# Shaping a minibinder against a C40 family peptidase

The target, a C40 family peptidase from Actinomycetes, possibly one domain of it: MGPLGDRIVSTAASFEGTPYVYGATGPSSFDCSGFTSYVFKKMGISLPRTAQQQYDAVQHISKSQAQPGDLVFMGGSDSIYHVAIYAGNNKIWTAPEPGESVKLGNMFGDVSFGRAR

The starting binder, 84 residues long: QNHMSEAEIELAQRMIVELRERTVERLRETDEDVEDIFDRAFDEVSEEHGGYEFDDFPDDIQNIIKYRKPRLTSGGAEELLAQR

Structure prediction before any mutation:
Amino acid sequence: MGPLGDRIVSTAASFEGTPYVYGATGPSSFDCSGFTSYVFKKMGISLPRTAQQQYDAVQHISKSQAQPGDLVFMGGSDSIYHVAIYAGNNKIWTAPEPGESVKLGNMFGDVSFGRAR
Amino acid sequence: QNHMSEAEIELAQRMIVELRERTVERLRETDEDVEDIFDRAFDEVSEEHGGYEFDDFPDDIQNIIKYRKPRLTSGGAEELLAQR
């Protein structure tokens, strides 16, 4: 990922503490895919609105290929329920759920990785 | 799909927060299976809001709730407990 991946991660981190709101696309609040879309838009990369659409639109890669700045998807291939930004070291930048804010968190459940470039 | 007003979306978000809080509290208090705790909390929160059912929400909100179990059952309970 290199310098672009570093910029994606640092841009994601700059939104730490921004509240989760269902349907929100930023910058004052986000849902999970609104957050990834907003961060990637600042890099000149357009992502579709929903987590499932983002999963369908990106190059799927293995965990061993994943680098900071790649996308992490949670759920099955036809039932993606969450998307976040891989931060390296099994950590993600995520807008997690109502009552929480953008944070550096852990991956859990079924995960897969994608690259949007 | 059923579309919701802003007020209904705000209520749905509060119910999701209540569901999480109740589940985490009971995880701290008992050795019950996390899925049983979650399912009971799900029914209780719905009942407490006048029978407003989680199934009445848009699919995207239902998916947040429906798949919360994987976060809890894959070891995520410790992460949620640490946030408190």

The site on the target combines loops, which carry Tyr20 to Tyr22, Ile80, Pro96 to Glu100 and Phe108, with strands bearing Met74, Tyr81, His82, Thr94, Lys103 and Asn106.

All structures and binding effects here are model predictions, and none is an experimental finding. Each round makes substitutions in the running best and is compared with it. The starting binder has no reliable placement on the target.

## Helices 1 and 3

What do R20I and Y67Q together do to affinity for the target?

Prediction: They reduce it. The binder trades a charge in helix 1 for a hydrophobic group, and a ring in helix 3 for an amide. Neither version docks convincingly, so contacts cannot explain the drop. The starting design stays.

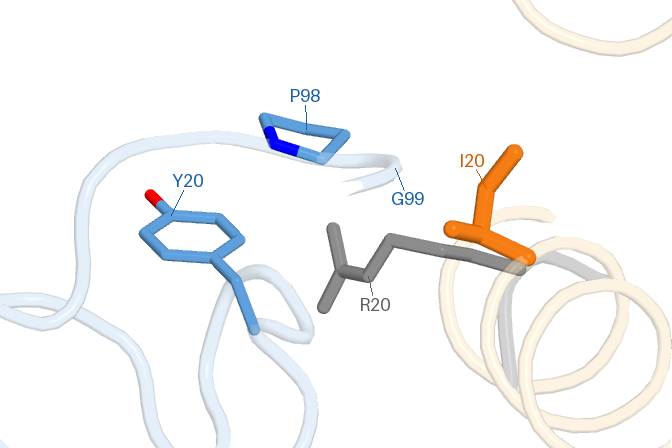
R20I near target Tyr20, Pro98 and Gly99, with the old binder overlaid on the new pose; old side chains are gray, new ones orange and target residues blue. Throughout, dashed lines are the polar contacts of just the one model drawn; a bond that most other predictions lack is treated as absent in the text.

Does K66L help or hurt?

Prediction: Neither. Replacing this helix 3 lysine with an uncharged leucine leaves the binder's placement uncertain, and the substitution is dropped.

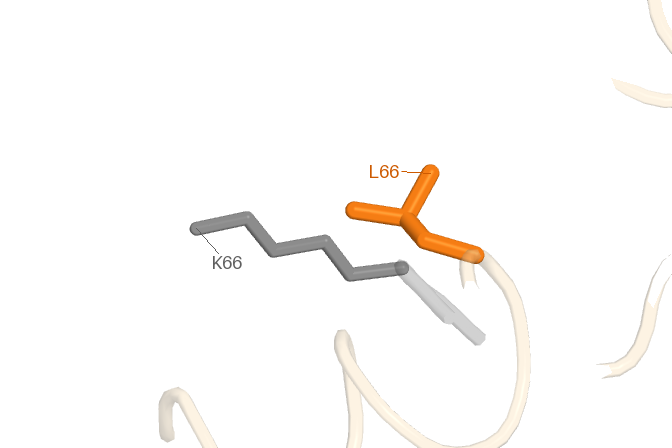
K66L, with no target residue close enough to draw.

After A12F and I61A, does the binder attach better than before?

Prediction: Yes, it attaches better, and a defined pose appears. Binder Ala61, in helix 3, rests against target Tyr22, while Phe12, in helix 1, makes no consistent target contact. A smaller side chain may let helix 3 approach the ring, or phenylalanine may brace the binder's fold, but the effects cannot be separated. Both substitutions enter the running best.

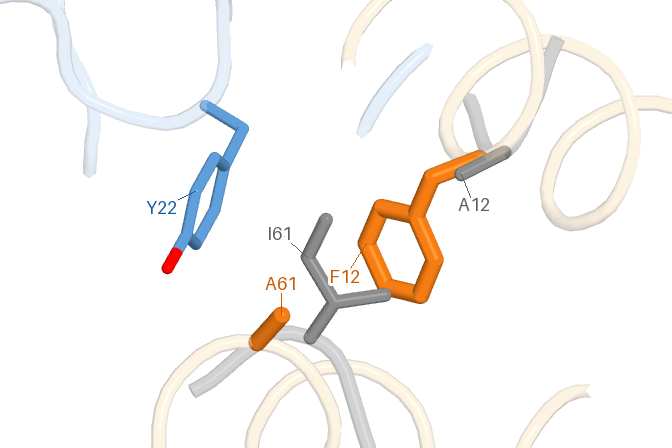
I61A and A12F, shown with target Tyr22.

## The N-terminal loop and helix 4

How do Q1L and E79R rate as a modification to binding?

Prediction: Harmful, most likely. Binder Glu79, in helix 4, pairs with target Lys103, whereas arginine carries the same charge as that lysine and finds no regular partner. Leu1 reaches target Arg49, which Gln1 does not. Binder Ala61 gains a backbone hydrogen bond to target Tyr22, and Arg20 leaves target Gly99. The charge reversal is a plausible cause, though it is not tested alone. Both are discarded.

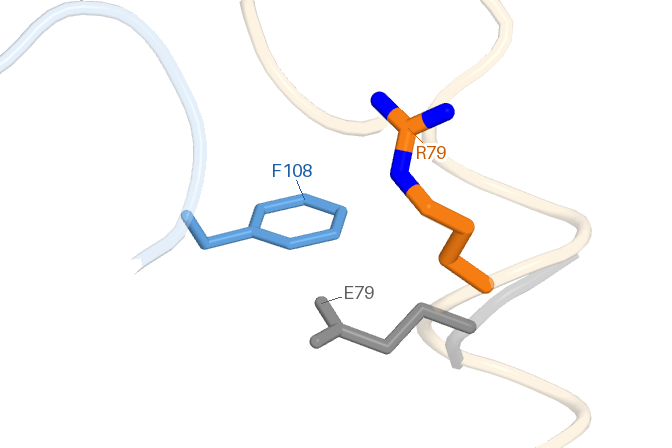
E79R with target Phe108, the old binder overlaid on the new pose.

What happens to affinity with A61I and E79D?

Prediction: It falls. The shorter Asp79 lies against target Phe108 instead of pairing with Lys103. The restored Ile61 still meets target Tyr22, but binder Arg20, Asn63 and Ile64 lose their packing against target Gly99, Tyr81 and Tyr20, respectively. Extra bulk may shift helix 3, although either substitution could be responsible. Neither is kept.

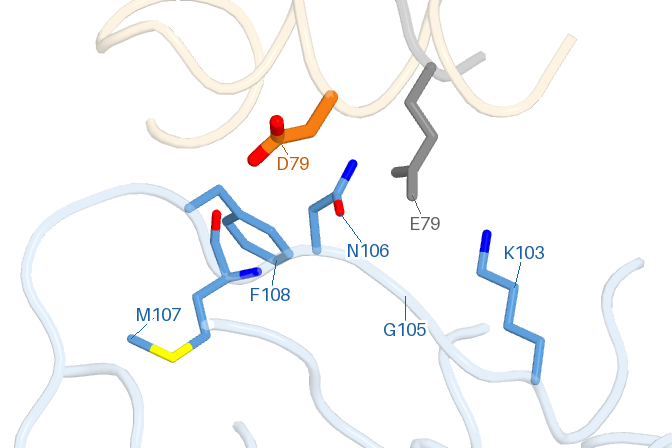
E79D among target Lys103, Gly105, Asn106, Met107 and Phe108.

Is H3L a help or a hindrance?

Prediction: Neither. This position in the binder's N-terminal loop has no lasting target contact as histidine or leucine, so the added hydrophobic surface seems to go unused. His3 stays.

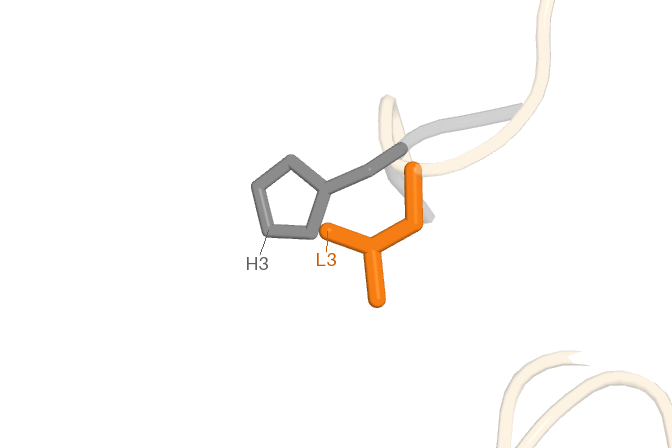
H3L, with no target residue within drawing range.

Does the binder hold on better after N2V?

Prediction: No, about as before. Next door in the loop, binder Asn2 only grazes target Tyr22, and valine gives up even that. The touch appears to matter little, and the running best is unchanged.

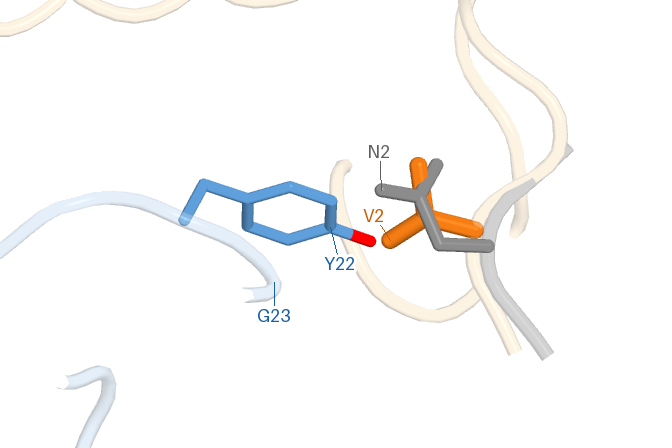
N2V beside target Tyr22 and Gly23.

## Helix 3 and the target's aromatic rings

How should we rate A61V with P70Y?

Prediction: Neutral, most likely. Binder Val61 keeps alanine's contact with target Tyr22. In helix 3, Pro70 only skims target Tyr81 and Phe108, while the much larger Tyr70 presses against both, reaches Met74 and hydrogen-bonds to the Phe108 backbone. Meanwhile, binder Gln13, Val17 and Arg71 lose packing against target Val21, Pro98 and Phe108, respectively. Gains and losses may cancel, and the pair is set aside.

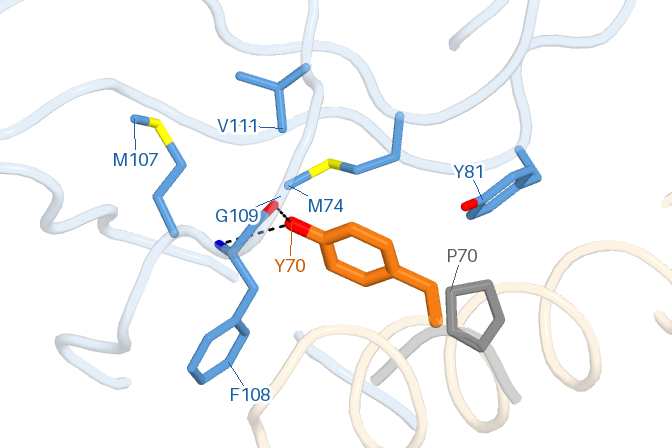
P70Y with target Met74, Tyr81, Met107, Phe108, Gly109 and Val111.

What do R20H and I64L do to affinity?

Prediction: They lower it. Binder Arg20 forms salt bridges with target Glu97 and Glu100 and hydrogen-bonds to the backbone of Pro98 and Gly99. Histidine, shorter and mostly uncharged, just brushes Glu97. In helix 3, binder Ile64 sits against target Tyr20 and Pro98, but the differently branched leucine keeps only Pro98. Either loss could matter, and both substitutions are rejected.

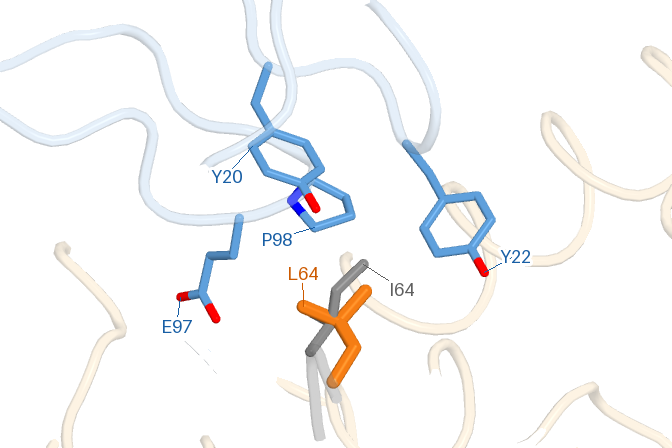
I64L near target Tyr20, Tyr22, Glu97 and Pro98.

Does Y67R help or hurt binding?

Prediction: It hurts. Binder Tyr67 nestles against target Met74, Tyr81, His82 and Pro96. Arginine loses Met74 but adds hydrogen bonds to His82 and the Pro96 backbone. Binder Phe12 now reaches target Tyr22, yet Ile64 comes away from target Tyr20 and Pro98, and Lys66 from target Tyr81. A broad ring seems to seat helix 3 here better than a flexible, charged chain. Tyr67 stays.

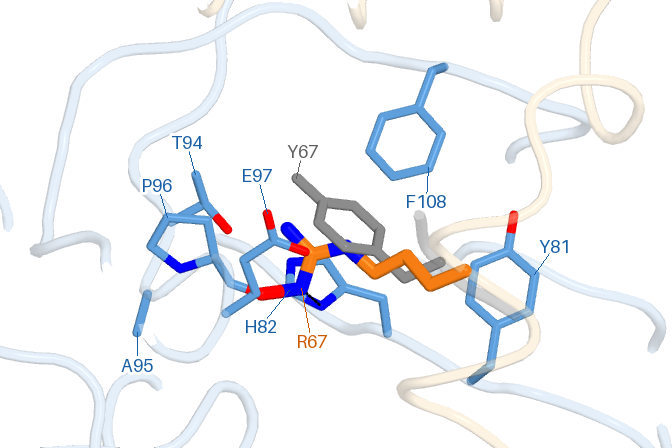
Y67R among target Tyr81, His82, Thr94, Ala95, Pro96, Glu97 and Phe108.

## Around target Tyr22 and Pro98

With Q13S and A61R, does the binder attach better?

Prediction: No, it attaches far less well, and no dependable pose remains. Binder Gln13, in helix 1, lies against target Val21, Tyr22 and Pro98 and hydrogen-bonds to the Tyr22 backbone. Serine is probably too short to do the same, while arginine may crowd the spot where binder Ala61 meets Tyr22. The blame cannot be divided, and neither goes forward.

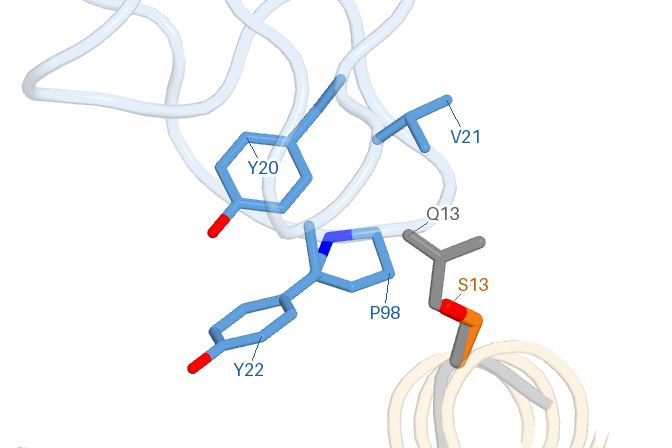
Q13S with target Tyr20, Val21, Tyr22 and Pro98.

How does V17I rate for binding?

Prediction: Probably neutral. Binder Val17, in helix 1, touches target Pro98, and isoleucine's extra carbon extends the contact to Gly99. Either branched hydrophobic side chain seems to suit the proline, so Val17 remains.

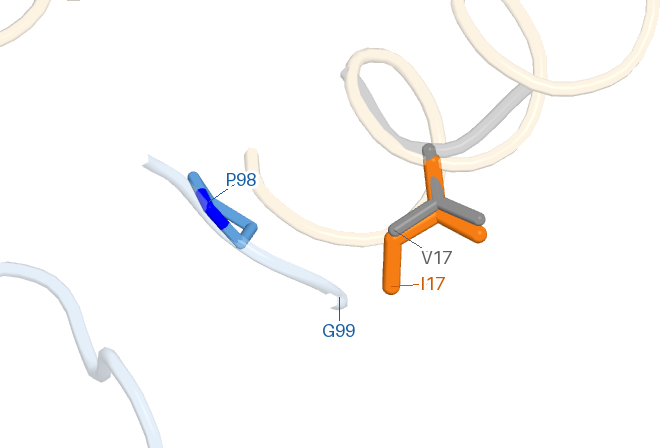
V17I beside target Pro98 and Gly99.

What does N2I do to affinity?

Prediction: It leaves it about the same. Like valine earlier, isoleucine loses binder Asn2's faint contact with target Tyr22 and finds nothing to replace it. It is not adopted.

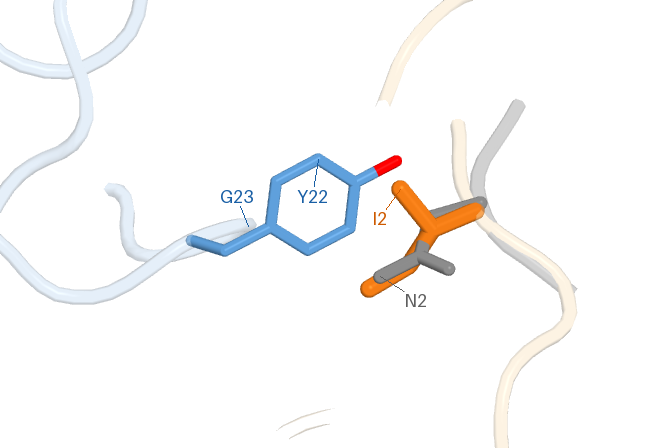
N2I near target Tyr22 and Gly23.

Does M4L help or hurt?

Prediction: It hurts. Binder Met4 reaches from the N-terminal loop to target Tyr22, and leucine does too. Farther away, binder Arg20 slips off target Gly99 and Glu79 loses its salt bridge to target Lys103. The local contacts do not explain the drop, though methionine's flexible, unbranched chain may fit the ring better. Met4 is retained.

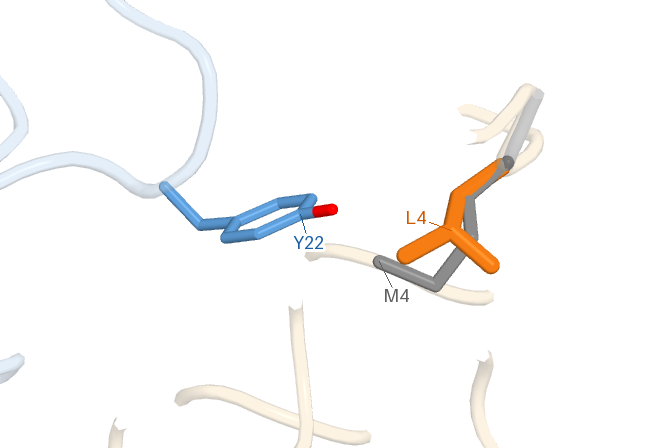
M4L with target Tyr22.

Does the binder attach better after M4A?

Prediction: No, it attaches less well, and its placement becomes uncertain. Alanine's methyl group is probably too small to replace binder Met4 against target Tyr22. With the leucine result, this suggests that both reach and shape matter here. The running best stands.

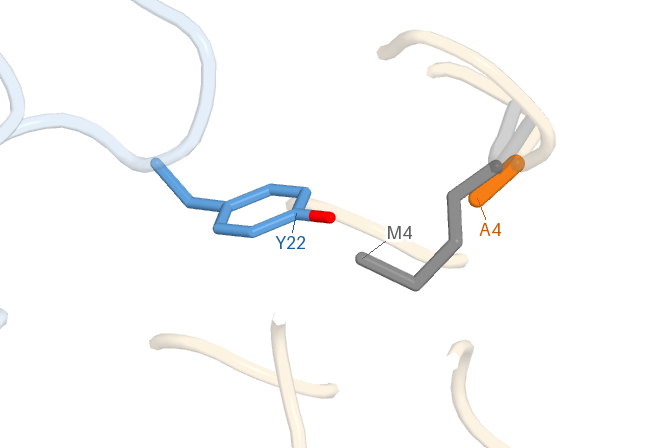
M4A with target Tyr22.

How do D60E and A61S rate as a pair?

Prediction: Very harmful to binding, most likely, with no convincing pose left. Binder Asp60, in helix 3, hydrogen-bonds to target Tyr22, and Ala61 packs against the same residue. Glutamate's added length may misplace the acid, and serine puts a polar group where a methyl meets the ring. Either could be at fault, and both are dropped.

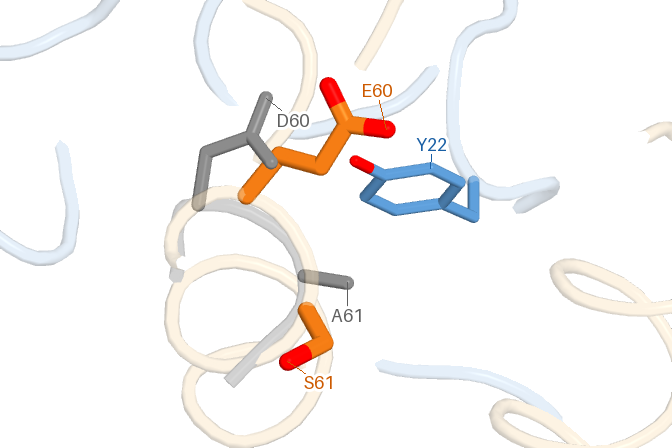
D60E and A61S with target Tyr22, the variant overlaid on the earlier design's pose.

## The target's Glu97 to Glu100 loop

What does R20L do to affinity?

Prediction: It reduces it sharply, and the binder no longer settles into a clear pose. Leucine can make neither binder Arg20's salt bridges to target Glu97 and Glu100 nor its hydrogen bonds to the loop's backbone. This substitution stands alone, so it supports what the paired isoleucine and histidine rounds only suggest: the position needs a long, positively charged hydrogen-bond donor. Arg20 stays.

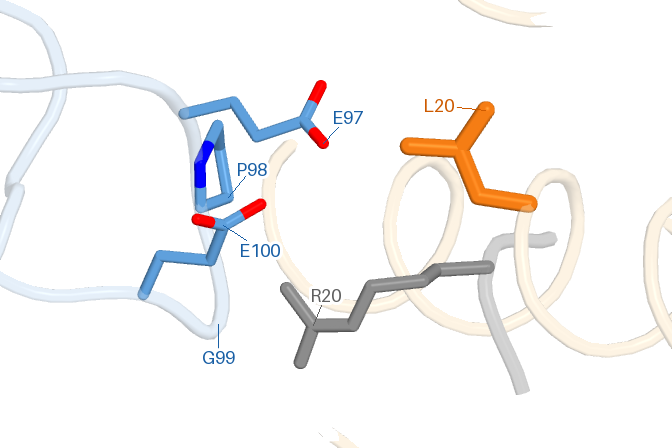
R20L with target Glu97, Pro98, Gly99 and Glu100.

Does R68V help or hurt?

Prediction: It helps a great deal. Binder Arg68, in helix 3, packs against target Glu97 and forms a salt bridge with it, and valine keeps only the packing. Binder Arg20 and Tyr67 now press against Glu97 as well, and Tyr67 reaches target Phe108.

Binder Arg20 and Arg71 both pair with Glu97 in this design, so another arginine may simply crowd the acid, where a compact valine lets its neighbours settle. The gain comes despite losing Arg20's packing on target Gly99 and Glu79's bridge to target Lys103, so neither seems essential. R68V joins the running best.

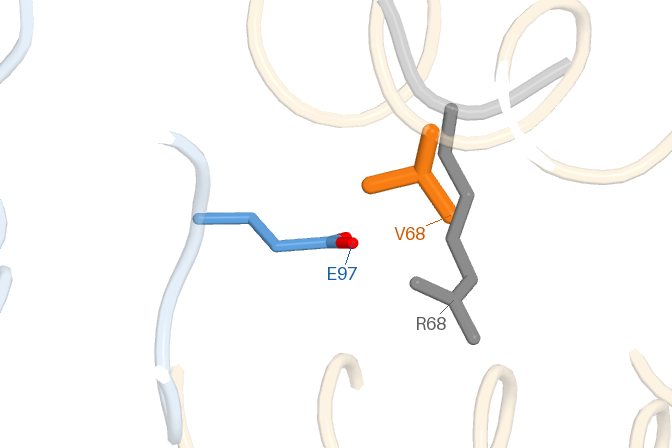
R68V beside target Glu97.

## What this target wants from a binder

The best design overall carries A12F, I61A and R68V. It has a confidently modelled interface and is predicted to bind far better than the start.

Its sequence: QNHMSEAEIELFQRMIVELRERTVERLRETDEDVEDIFDRAFDEVSEEHGGYEFDDFPDDAQNIIKYVKPRLTSGGAEELLAQR

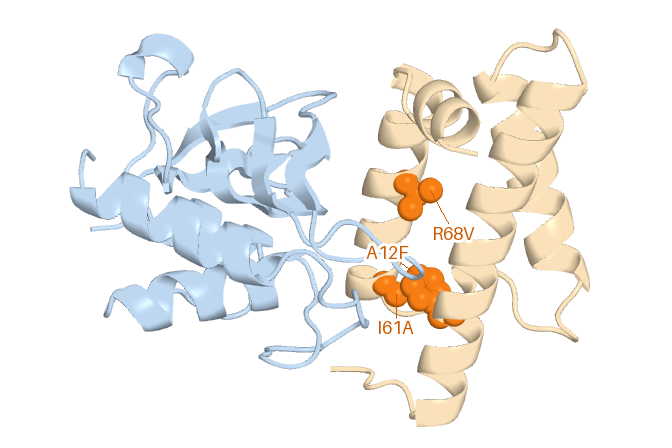
The whole final complex, with the target pale blue, the binder pale orange and side chains that differ from the start as orange spheres.

The predictions favor surrounding target Tyr22 with well-fitted side chains. Binder Met4, Ile9, Ala61 and Ile64 supply hydrophobic contact, while Gln13 and Asp60 supply hydrogen bonds. Methionine beats leucine and alanine at position 4. At 61, a small nonpolar residue looks safest, although every change there comes paired with another. Nearby, binder Ile16, Val17 and Ile64 cover target Pro98.

At target Glu97 and Glu100, the predictions favor well-placed positive charge: arginine at binder position 20, accompanied by Arg71, with a compact valine at 68. They also favor an aromatic ring at binder position 67, spanning target Met74, Tyr81, His82, Pro96, Glu97 and Phe108. Binder Glu79 ends up hydrogen-bonded to target Asn106, and the evidence for keeping it is weaker.

The models argue against removing binder Arg20, shrinking Met4 or putting arginine at 67, and more tentatively against polar or charged residues at 61. Extra hydrophobic surface at binder positions 2, 3 and 17 brings no clear predicted gain. Throughout, a new contact or salt bridge seems to be worth having only if the neighbouring side chains can still fit.